Side-chain replacements in a nanobody directed at a Rhizobium DUF6894 protein

The target is a protein of the DUF6894 family from Rhizobium, and the sequence used here may represent a single domain of it. The site of interest combines several strands with their adjoining loops, and the binder is a nanobody of 126 residues.

Target sequence: MPKFYLHIVYADRIVPDLEGISFTDLEEAKQEARDSLPDLVAQALLSRRPDIPLAINICNANGDAVASVATDAAIPQLSPAAPPASGGGPGNGR

Starting nanobody sequence: QVQLVESGGGSVQAGGSLRLSCAASGNISSIDVMGWFRQAPGKEREGVAALDTGSGIPYYADSVKGRFTVSLDNAKNTVYLQMNSLKPEDTALYYCAAWVLIRGGGGFIPSTTMYWGQGTQVTVSA

Predicted starting complex, target first:
Amino acid sequence: MPKFYLHIVYADRIVPDLEGISFTDLEEAKQEARDSLPDLVAQALLSRRPDIPLAINICNANGDAVASVATDAAIPQLSPAAPPASGGGPGNGR
Amino acid sequence: QVQLVESGGGSVQAGGSLRLSCAASGNISSIDVMGWFRQAPGKEREGVAALDTGSGIPYYADSVKGRFTVSLDNAKNTVYLQMNSLKPEDTALYYCAAWVLIRGGGGFIPSTTMYWGQGTQVTVSA
């Protein structure tokens, strides 16, 4: 199973994923990113930190960026005026 | 457009210490995080430690917490990995890594890319 690294991207900083996670494929890694973002946003809001994550950037074991999952794509309630969609829906970073 | 050169690898007995260095050159102002990965024979590459170059916040894999320390010399654009209490399972090829956050115009989400060094061998004898 290929290993992917799910780095957390903020406006001016990166929180690196040093451990990585093995997934069946990239789509499973993207789903994990979508599932993680609501919790990461909640943690940011509960903390005294001034910023929230903008995306998870997914890299393979060679360090190539292979996908990015935007926070507003993972939390459909942040998308403009459209009905709720699945976590992978059309709310791509708008 | 970023080059990374590791040094400081070698052989040491278990319980010993080594310090690795990684000098960055090229477009170094774009580097947001510098760190270390390692790969033992027959294993996948794994993250070891990283340092936010702006804030100085370090990150460590659980397997090295308390034993390894990452640090940066901004004047030399060089990241260090101090490895103490070394164990045979720390034997690996150690790679320097740099994460670059590409800050675009127009309010779009920044992208990331990674650069790698060639690696330096660390061997820990039982």
């Amino acid at each position: 199973m290929p290993k992917f690294y799910l780095h957390i991207v903020y406006a001016d900083r990166i929180v690196p994923d040093l451990e990585g996670i093995s997934f069946t494929d990239l789509e499973e890694a993207k789903q994990e990113a979508r599932d993680s973002l609501p919790d990461l946003v909640a943690q940011a809001l509960l903390s005294r930190r001034p910023d929230i994550p903008l995306a998870i950037n997914i890299c393979n074991a060679n360090g190539d960026a292979v996908a990015s999952v935007a926070t507003d794509a993972a939390i459909p309630q942040l998308s403009p005026a459209a009905p709720p969609a699945s976590g992978g829906g059309p709310g791509n970073g708008r | 457009q970023v080059q990374l050169v590791e040094s400081g690898g070698g052989s040491v007995q278990a319980g010993g210490s080594l310090r690795l260095s990684c000098a960055a050159s090229g477009n170094i102002s774009s580097i947001d995080v510098m760190g270390w990965f390692r790969q033992a024979p027959g294993k996948e590459r794994e993250g070891v430690a990283a340092l936010d170059t702006g804030s100085g916040i370090p990150y460590y894999a659980d397997s090295v917490k308390g034993r390894f320390t990452v640090s940066l010399d901004n004047a030399k654009n060089t990241v260090y990995l101090q490895m103490n209490s070394l164990k045979p399972e720390d034997t690996a090829l150690y790679y320097c890594a740099a994460w670059v956050l590409i800050r675009g115009g127009g309010g779009f989400i920044p992208s990331t890319t990674m650069y790698w060094g060639q690696g330096t061998q660390v061997t820990v004898s039982a």

Residues are numbered sequentially along each chain, without an antibody numbering scheme. All structures and effects described here come from a structure prediction model, not from measurement, and real binding may differ.

The target's strands contribute Tyr5, His7, Val9, Leu54, Ala55 and Asn57 to the site. A loop stretch from Tyr10 to Glu19 presents the charged Asp12 and Arg13 beside the nonpolar Ile14, Val15, Pro16 and Leu18, and another loop supplies Asn62 and Gly63. The starting nanobody meets this surface with all three complementarity-determining regions (CDRs) and part of its framework. Each round alters the baseline, meaning the best design so far, and is compared with it.

Round 1 changes aspartate 52 to asparagine in CDR2, and the variant is predicted to bind more weakly. Asp52 only grazes the target's Arg13 and Ile14, yet with asparagine the complex can no longer be placed reliably. The two side chains are similar in size, so the loss of negative charge near the arginine is a plausible cause. The starting design remains the baseline.

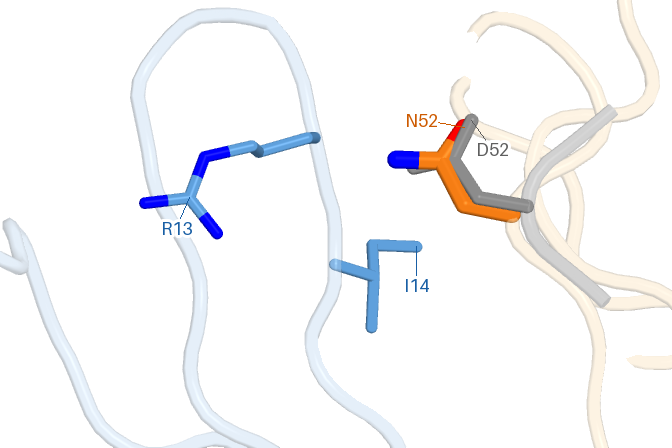
Aspartate 52 to asparagine, laid onto the earlier pose near target Arg13 and Ile14, with the old side chain gray, the new one orange and target residues blue. The close-ups each come from a single predicted structure, whose polar contacts are dashed; the discussion ignores those that don't recur across predictions.

Round 2 replaces tyrosine 59 with leucine, also in CDR2, and predicted binding is essentially unchanged. The tyrosine lies against the target's Val15 and Pro16, whereas leucine retains only Pro16. A smaller nonpolar group appears sufficient on this patch, but it offers no advantage and is not adopted.

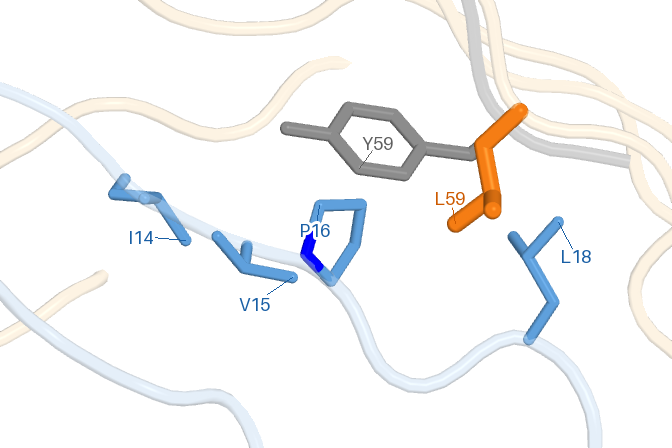
Tyrosine 59 to leucine, with target Ile14, Val15, Pro16 and Leu18.

In round 3, changing threonine 112 to arginine in CDR3 is predicted to be strongly deleterious. The threonine rests on the target's Ile14, and the arginine variant has no dependable binding mode. A long, charged side chain is probably hard to accommodate against this nonpolar residue, where it would lose contact with water. Threonine stays.

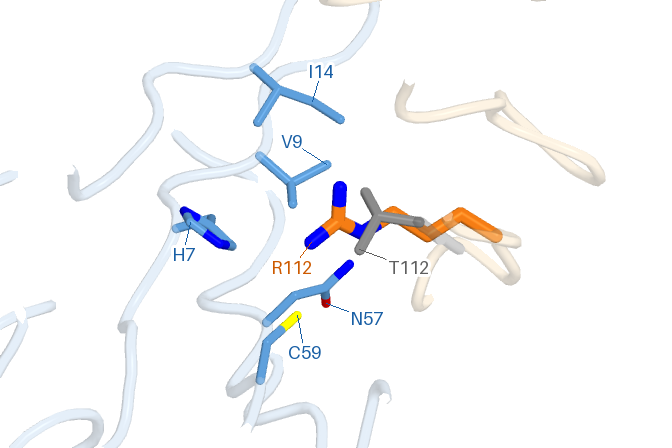
Threonine 112 to arginine, with target His7, Val9, Ile14, Asn57 and Cys59.

Round 4 combines tryptophan 99 to histidine with isoleucine 109 to tryptophan, and predicted binding is greatly reduced. In the baseline CDR3, Trp99 spans the target's His7, Ile14 and Pro16, while Ile109 touches its Ala70. The variant's position on the target is uncertain. Either the shrinking of a broad contact or the added bulk at 109 could be responsible, and both replacements are discarded.

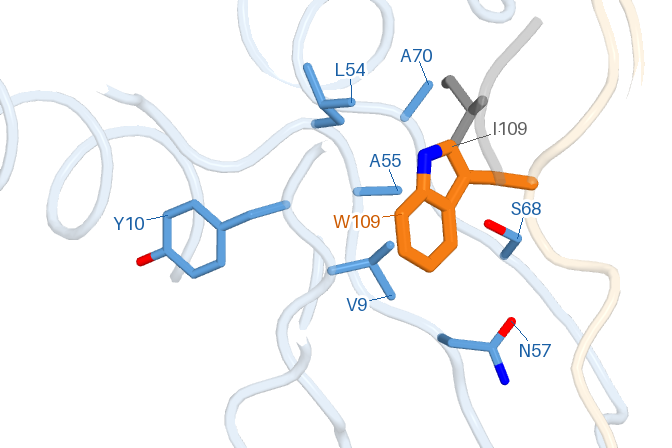
Isoleucine 109 to tryptophan, laid onto the earlier pose, with target residues including Val9, Leu54, Ala55 and Ala70.

Round 5 pairs aspartate 32 to asparagine in CDR1 with aspartate 52 to glutamate, which together are predicted to strengthen binding. Asn32 lies on the target's Ile14 just as the aspartate did. Glu52, longer than aspartate by one methylene group, now reaches the target's Arg13 and forms a salt bridge. That bridge may help, as may the removal of a negative charge near the target's Asp12, but the round cannot separate the two. Both replacements enter the baseline.

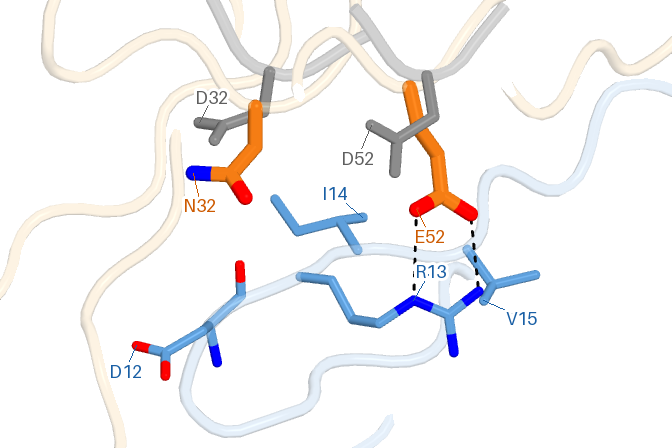
Aspartate 32 to asparagine and aspartate 52 to glutamate, with target Asp12, Arg13, Ile14 and Val15.

Round 6 tests tryptophan 99 to histidine alone, and the variant is predicted to bind far more weakly. Trp99 hydrogen bonds to the target's His7 and packs against His7, Ile14 and Pro16; with histidine, no trustworthy complex emerges. The smaller, more polar ring probably cannot cover both strand and loop as the indole does. This replacement could therefore account for round 4 by itself, leaving the effect of Trp109 unknown. Trp99 is retained.

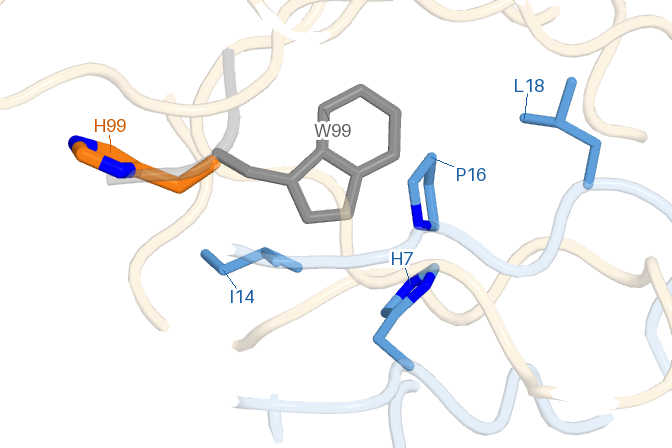
Tryptophan 99 to histidine, laid onto the earlier pose, with target His7, Ile14, Pro16 and Leu18.

In round 7, proline 110 to valine in CDR3 is predicted to weaken binding. The proline sits against the target's Leu54, whereas valine loses that contact and merely brushes the target's Ser68. Since both side chains are nonpolar, the difference may lie in the backbone, which proline's ring could hold in a shape suited to the strand. The baseline keeps its proline.

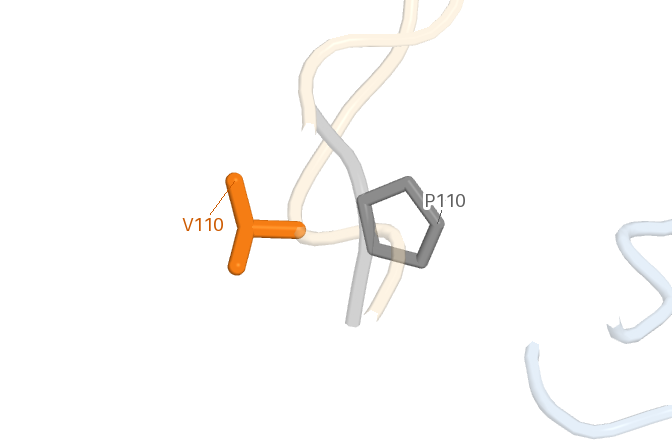
Proline 110 to valine, with the old binder laid onto the new pose and no target residue close enough to be drawn.

Round 8 changes phenylalanine 108 to valine and proline 110 to isoleucine, and predicted binding is reduced. The nanobody loses both the light touch of Phe108 and the firmer contact of Pro110 on the target's Leu54, and neither new residue engages the target consistently. Between them, Ile109 gains contacts with the target's Val9 and Ala11, suggesting a rearranged loop. The result agrees with a preference for proline at 110, although Val108 may contribute. Neither change is kept.

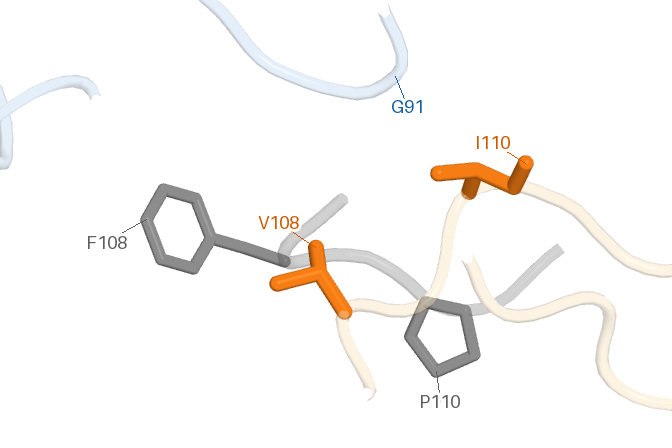
Proline 110 to isoleucine and phenylalanine 108 to valine, with the old binder laid onto the new pose and target Gly91 drawn.

Round 9 introduces valine 33 to phenylalanine in CDR1 and alanine 50 to glutamate in CDR2, a combination predicted to weaken binding severely. Val33 fits against the target's Ile14 and Pro16, and Ala50 against its Leu18, but the variant cannot be positioned with confidence. Phenylalanine may crowd the loop, and glutamate may bury a charge against leucine. Their shares are unresolved, and the small residues remain.

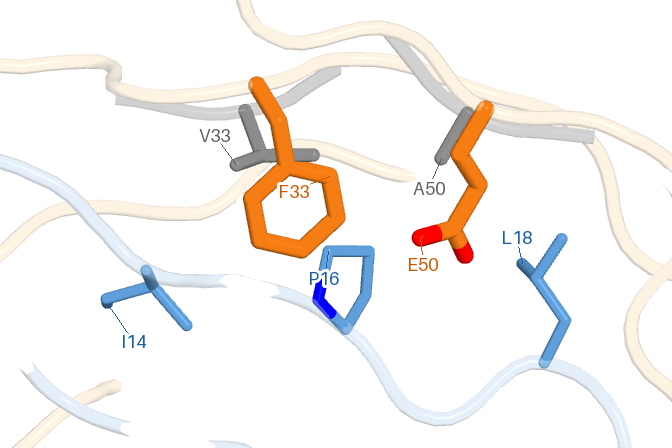
Valine 33 to phenylalanine and alanine 50 to glutamate, with target Ile14, Pro16 and Leu18.

Round 10 returns to tyrosine 59 to leucine on the present baseline, where it is predicted to be neutral. Tyr59 here covers the target's Val15, Pro16 and Leu18, while leucine reaches only Leu18. Elsewhere the nanobody's Phe37 gains contact with target Leu18, and its Met114 with target His7 and Cys59. It loses the packing of Val33 on target Ile14, the Glu52 salt bridge, and a hydrogen bond from Arg103 to the backbone of target Ala11. These shifts seem to balance, and tyrosine is kept.

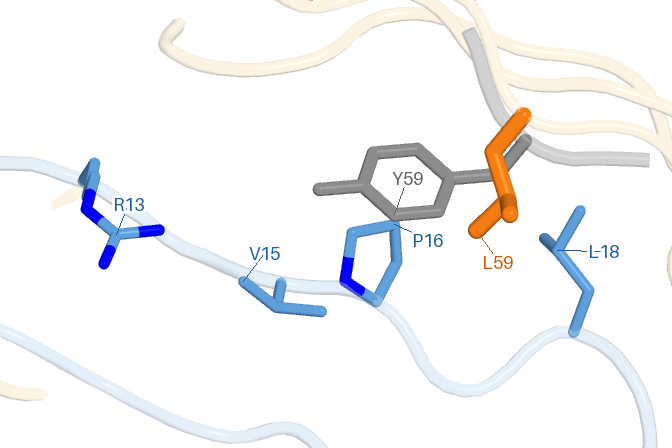
Tyrosine 59 to leucine, with target Arg13, Val15, Pro16 and Leu18.

Round 11 combines glutamate 52 to aspartate with phenylalanine 108 to proline, leaving predicted binding about the same. Asp52 gives up the salt bridge and only skims the target's Arg13 and Ile14. Pro108 is as marginal on the target's Leu54 as phenylalanine was, and the neighbouring Ile109 gains contact with target Ala55. Either the bridge is worth little or the CDR3 change offsets its loss, so the gain in round 5 cannot simply be assigned to it. The baseline stands.

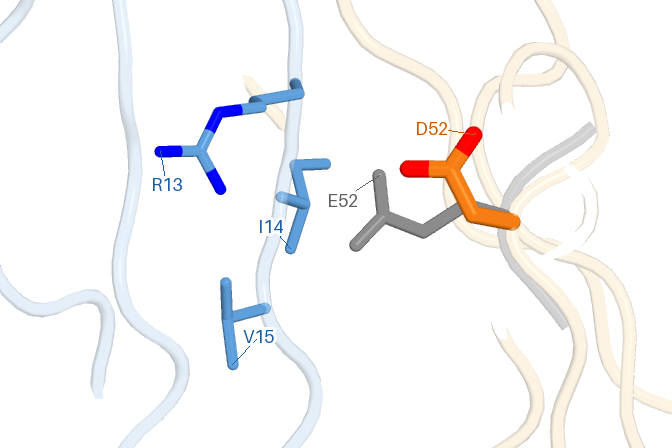
Glutamate 52 to aspartate, with target Arg13, Ile14 and Val15.

In round 12, asparagine 32 to histidine is predicted to have no appreciable effect on binding. Both residues lie against the target's Ile14. The position seems to accept polar, largely uncharged side chains of differing shape, and asparagine is carried forward.

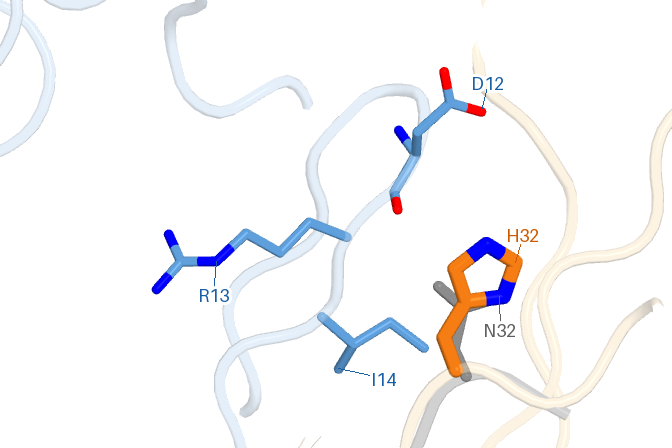
Asparagine 32 to histidine, with target Asp12, Arg13 and Ile14.

Round 13 changes glutamate 52 to tryptophan, and the variant is predicted to bind much more weakly. The baseline's salt bridge to target Arg13 cannot form, and the model finds no convincing arrangement of the two proteins. Because the bridge was lost without evident cost in rounds 10 and 11, the likelier causes are the bulk of the indole and the absence of negative charge. Glu52 is retained.

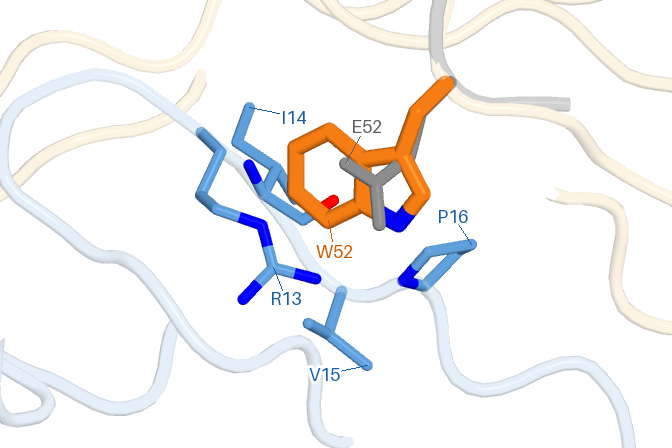
Glutamate 52 to tryptophan, laid onto the earlier pose, with target Arg13, Ile14, Val15 and Pro16.

Round 14 shortens isoleucine 109 to valine, and predicted binding is improved. Both side chains contact the target's Ala70, and the only other difference is the loss of a hydrogen bond between the nanobody's Thr112 and the target's Asn57. The contacts do not explain the gain, although a smaller branched residue might let CDR3 settle more easily. Val109 joins the baseline.

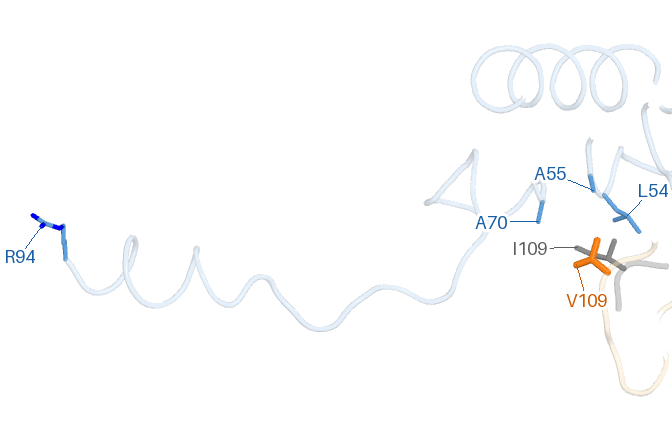
Isoleucine 109 to valine, with target Leu54, Ala55, Ala70 and Arg94.

In round 15, glutamate 52 to proline is predicted to be highly deleterious. The pairing with target Arg13 is removed, and the binding mode becomes ill defined. Proline lacks the charge and may also distort the CDR2 backbone. Asparagine, tryptophan and proline have all been unfavourable here, which suggests that an acidic side chain matters even without a direct bridge. The replacement is dropped.

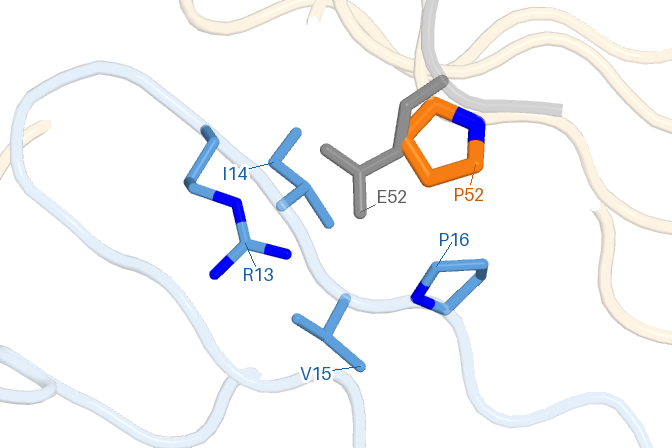
Glutamate 52 to proline, laid onto the earlier pose, with target Arg13, Ile14, Val15 and Pro16.

Round 16 replaces leucine 101 with phenylalanine in CDR3 and is predicted to weaken binding. The ring keeps leucine's contacts with target Asp12 and Ile14 and adds Arg13, while the nanobody's Thr112 gains packing on target Val9 and a hydrogen bond to target Asn57. However, the nanobody's Ala50 and Tyr59 both lose target Leu18, and its Arg103 loses the backbone of target Ala11. The larger residue may shift the fit along the target loop, gaining locally at a greater cost elsewhere. Leucine stays.

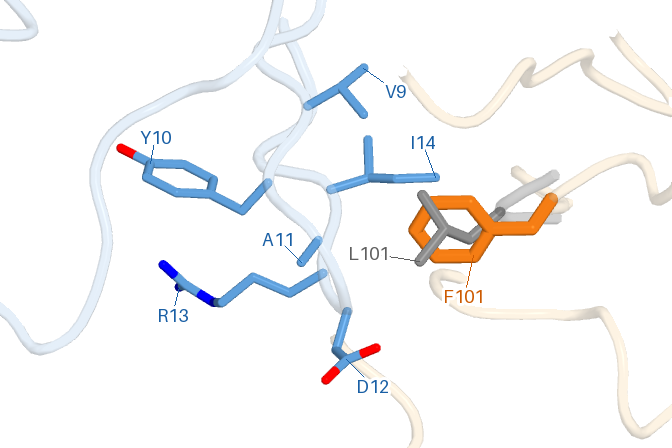
Leucine 101 to phenylalanine, with the target stretch from Val9 to Ile14.

In round 17, serine 111 to glycine in CDR3 leaves predicted binding effectively unchanged. Either residue makes only glancing contact with the target's Val9 and Asn57, so the hydroxyl group seems to contribute little. The baseline keeps serine.

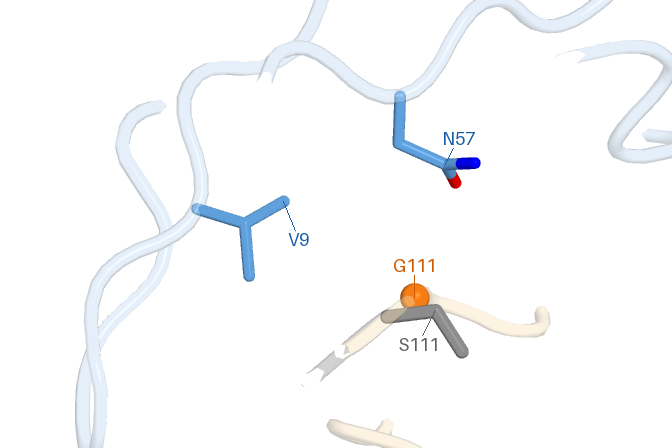
Serine 111 to glycine, with target Val9 and Asn57.

Round 18 combines valine 100 to phenylalanine with valine 109 to isoleucine, and the variant is predicted to bind more weakly. Residue 100 stays at the fringe of target Ile14 and residue 109 stays on target Ala70, while the framework's Trp116 loses contact with target Gly63. Undoing the replacement from round 14 could explain the decline, so the effect of Phe100 is uncertain. Both valines remain.

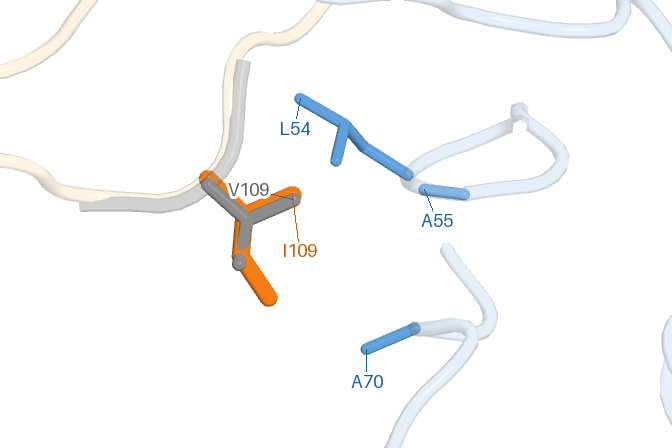
Valine 109 to isoleucine, with target Leu54, Ala55 and Ala70.

Round 19 changes threonine 112 to isoleucine, which is predicted to strengthen binding. Thr112 contacts the target's Ile14 and Asn57, with a backbone hydrogen bond to the latter. Isoleucine preserves all of this and also reaches the target's His7 and Val9. It keeps threonine's branched shape while exchanging the hydroxyl for an ethyl group, and probably fills a largely nonpolar space between strand and loop, which would also explain the poor showing of arginine. Ile112 is adopted.

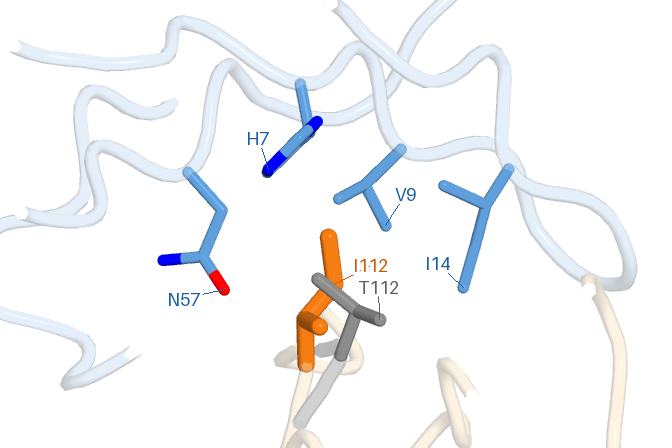
Threonine 112 to isoleucine, with target His7, Val9, Ile14 and Asn57.

This design is the best overall. It differs from the start by Asn32, Glu52, Val109 and Ile112, has a confidently modelled interface, and is predicted to bind far more tightly.

Final nanobody sequence: QVQLVESGGGSVQAGGSLRLSCAASGNISSINVMGWFRQAPGKEREGVAALETGSGIPYYADSVKGRFTVSLDNAKNTVYLQMNSLKPEDTALYYCAAWVLIRGGGGFVPSITMYWGQGTQVTVSA

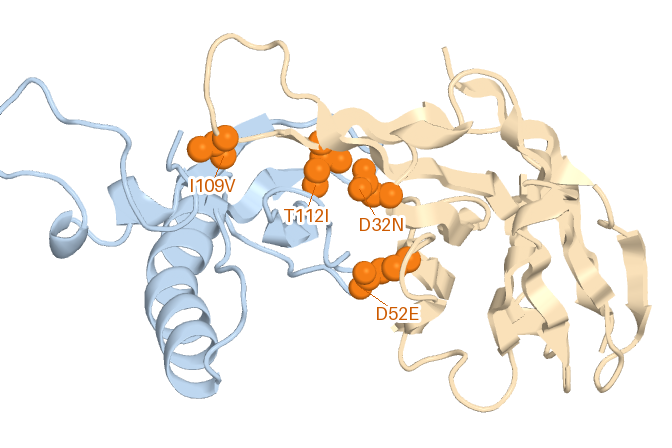
The final complex, with the target pale blue, the nanobody pale orange and the side chains that differ from the start as orange spheres.

The predictions favour close nonpolar packing around the target's Ile14 and the adjacent His7, Val9 and Pro16. On the nanobody, this calls for the broad ring of tryptophan at 99, a branched hydrophobic residue at 112, and leucine in preference to phenylalanine at 101. Proline at 110 and valine at 109 are favoured, and both meet target Leu54 in the final model. The small Val33 and Ala50 cover the target's Ile14, Pro16 and Leu18, while the framework's Phe37, Arg45 and Trp116 engage its Tyr5, Asn62 and Gly63, although these framework positions were never varied.

Near the target's Asp12 and Arg13, the predictions favour an acidic residue at nanobody position 52 and accept asparagine or histidine at 32. They also tolerate leucine at 59 and glycine at 111. They argue against removing the charge at 52, shrinking Trp99 to histidine, exchanging Pro110 for a branched residue, placing arginine at 112, or combining bulk at 33 with charge at 50.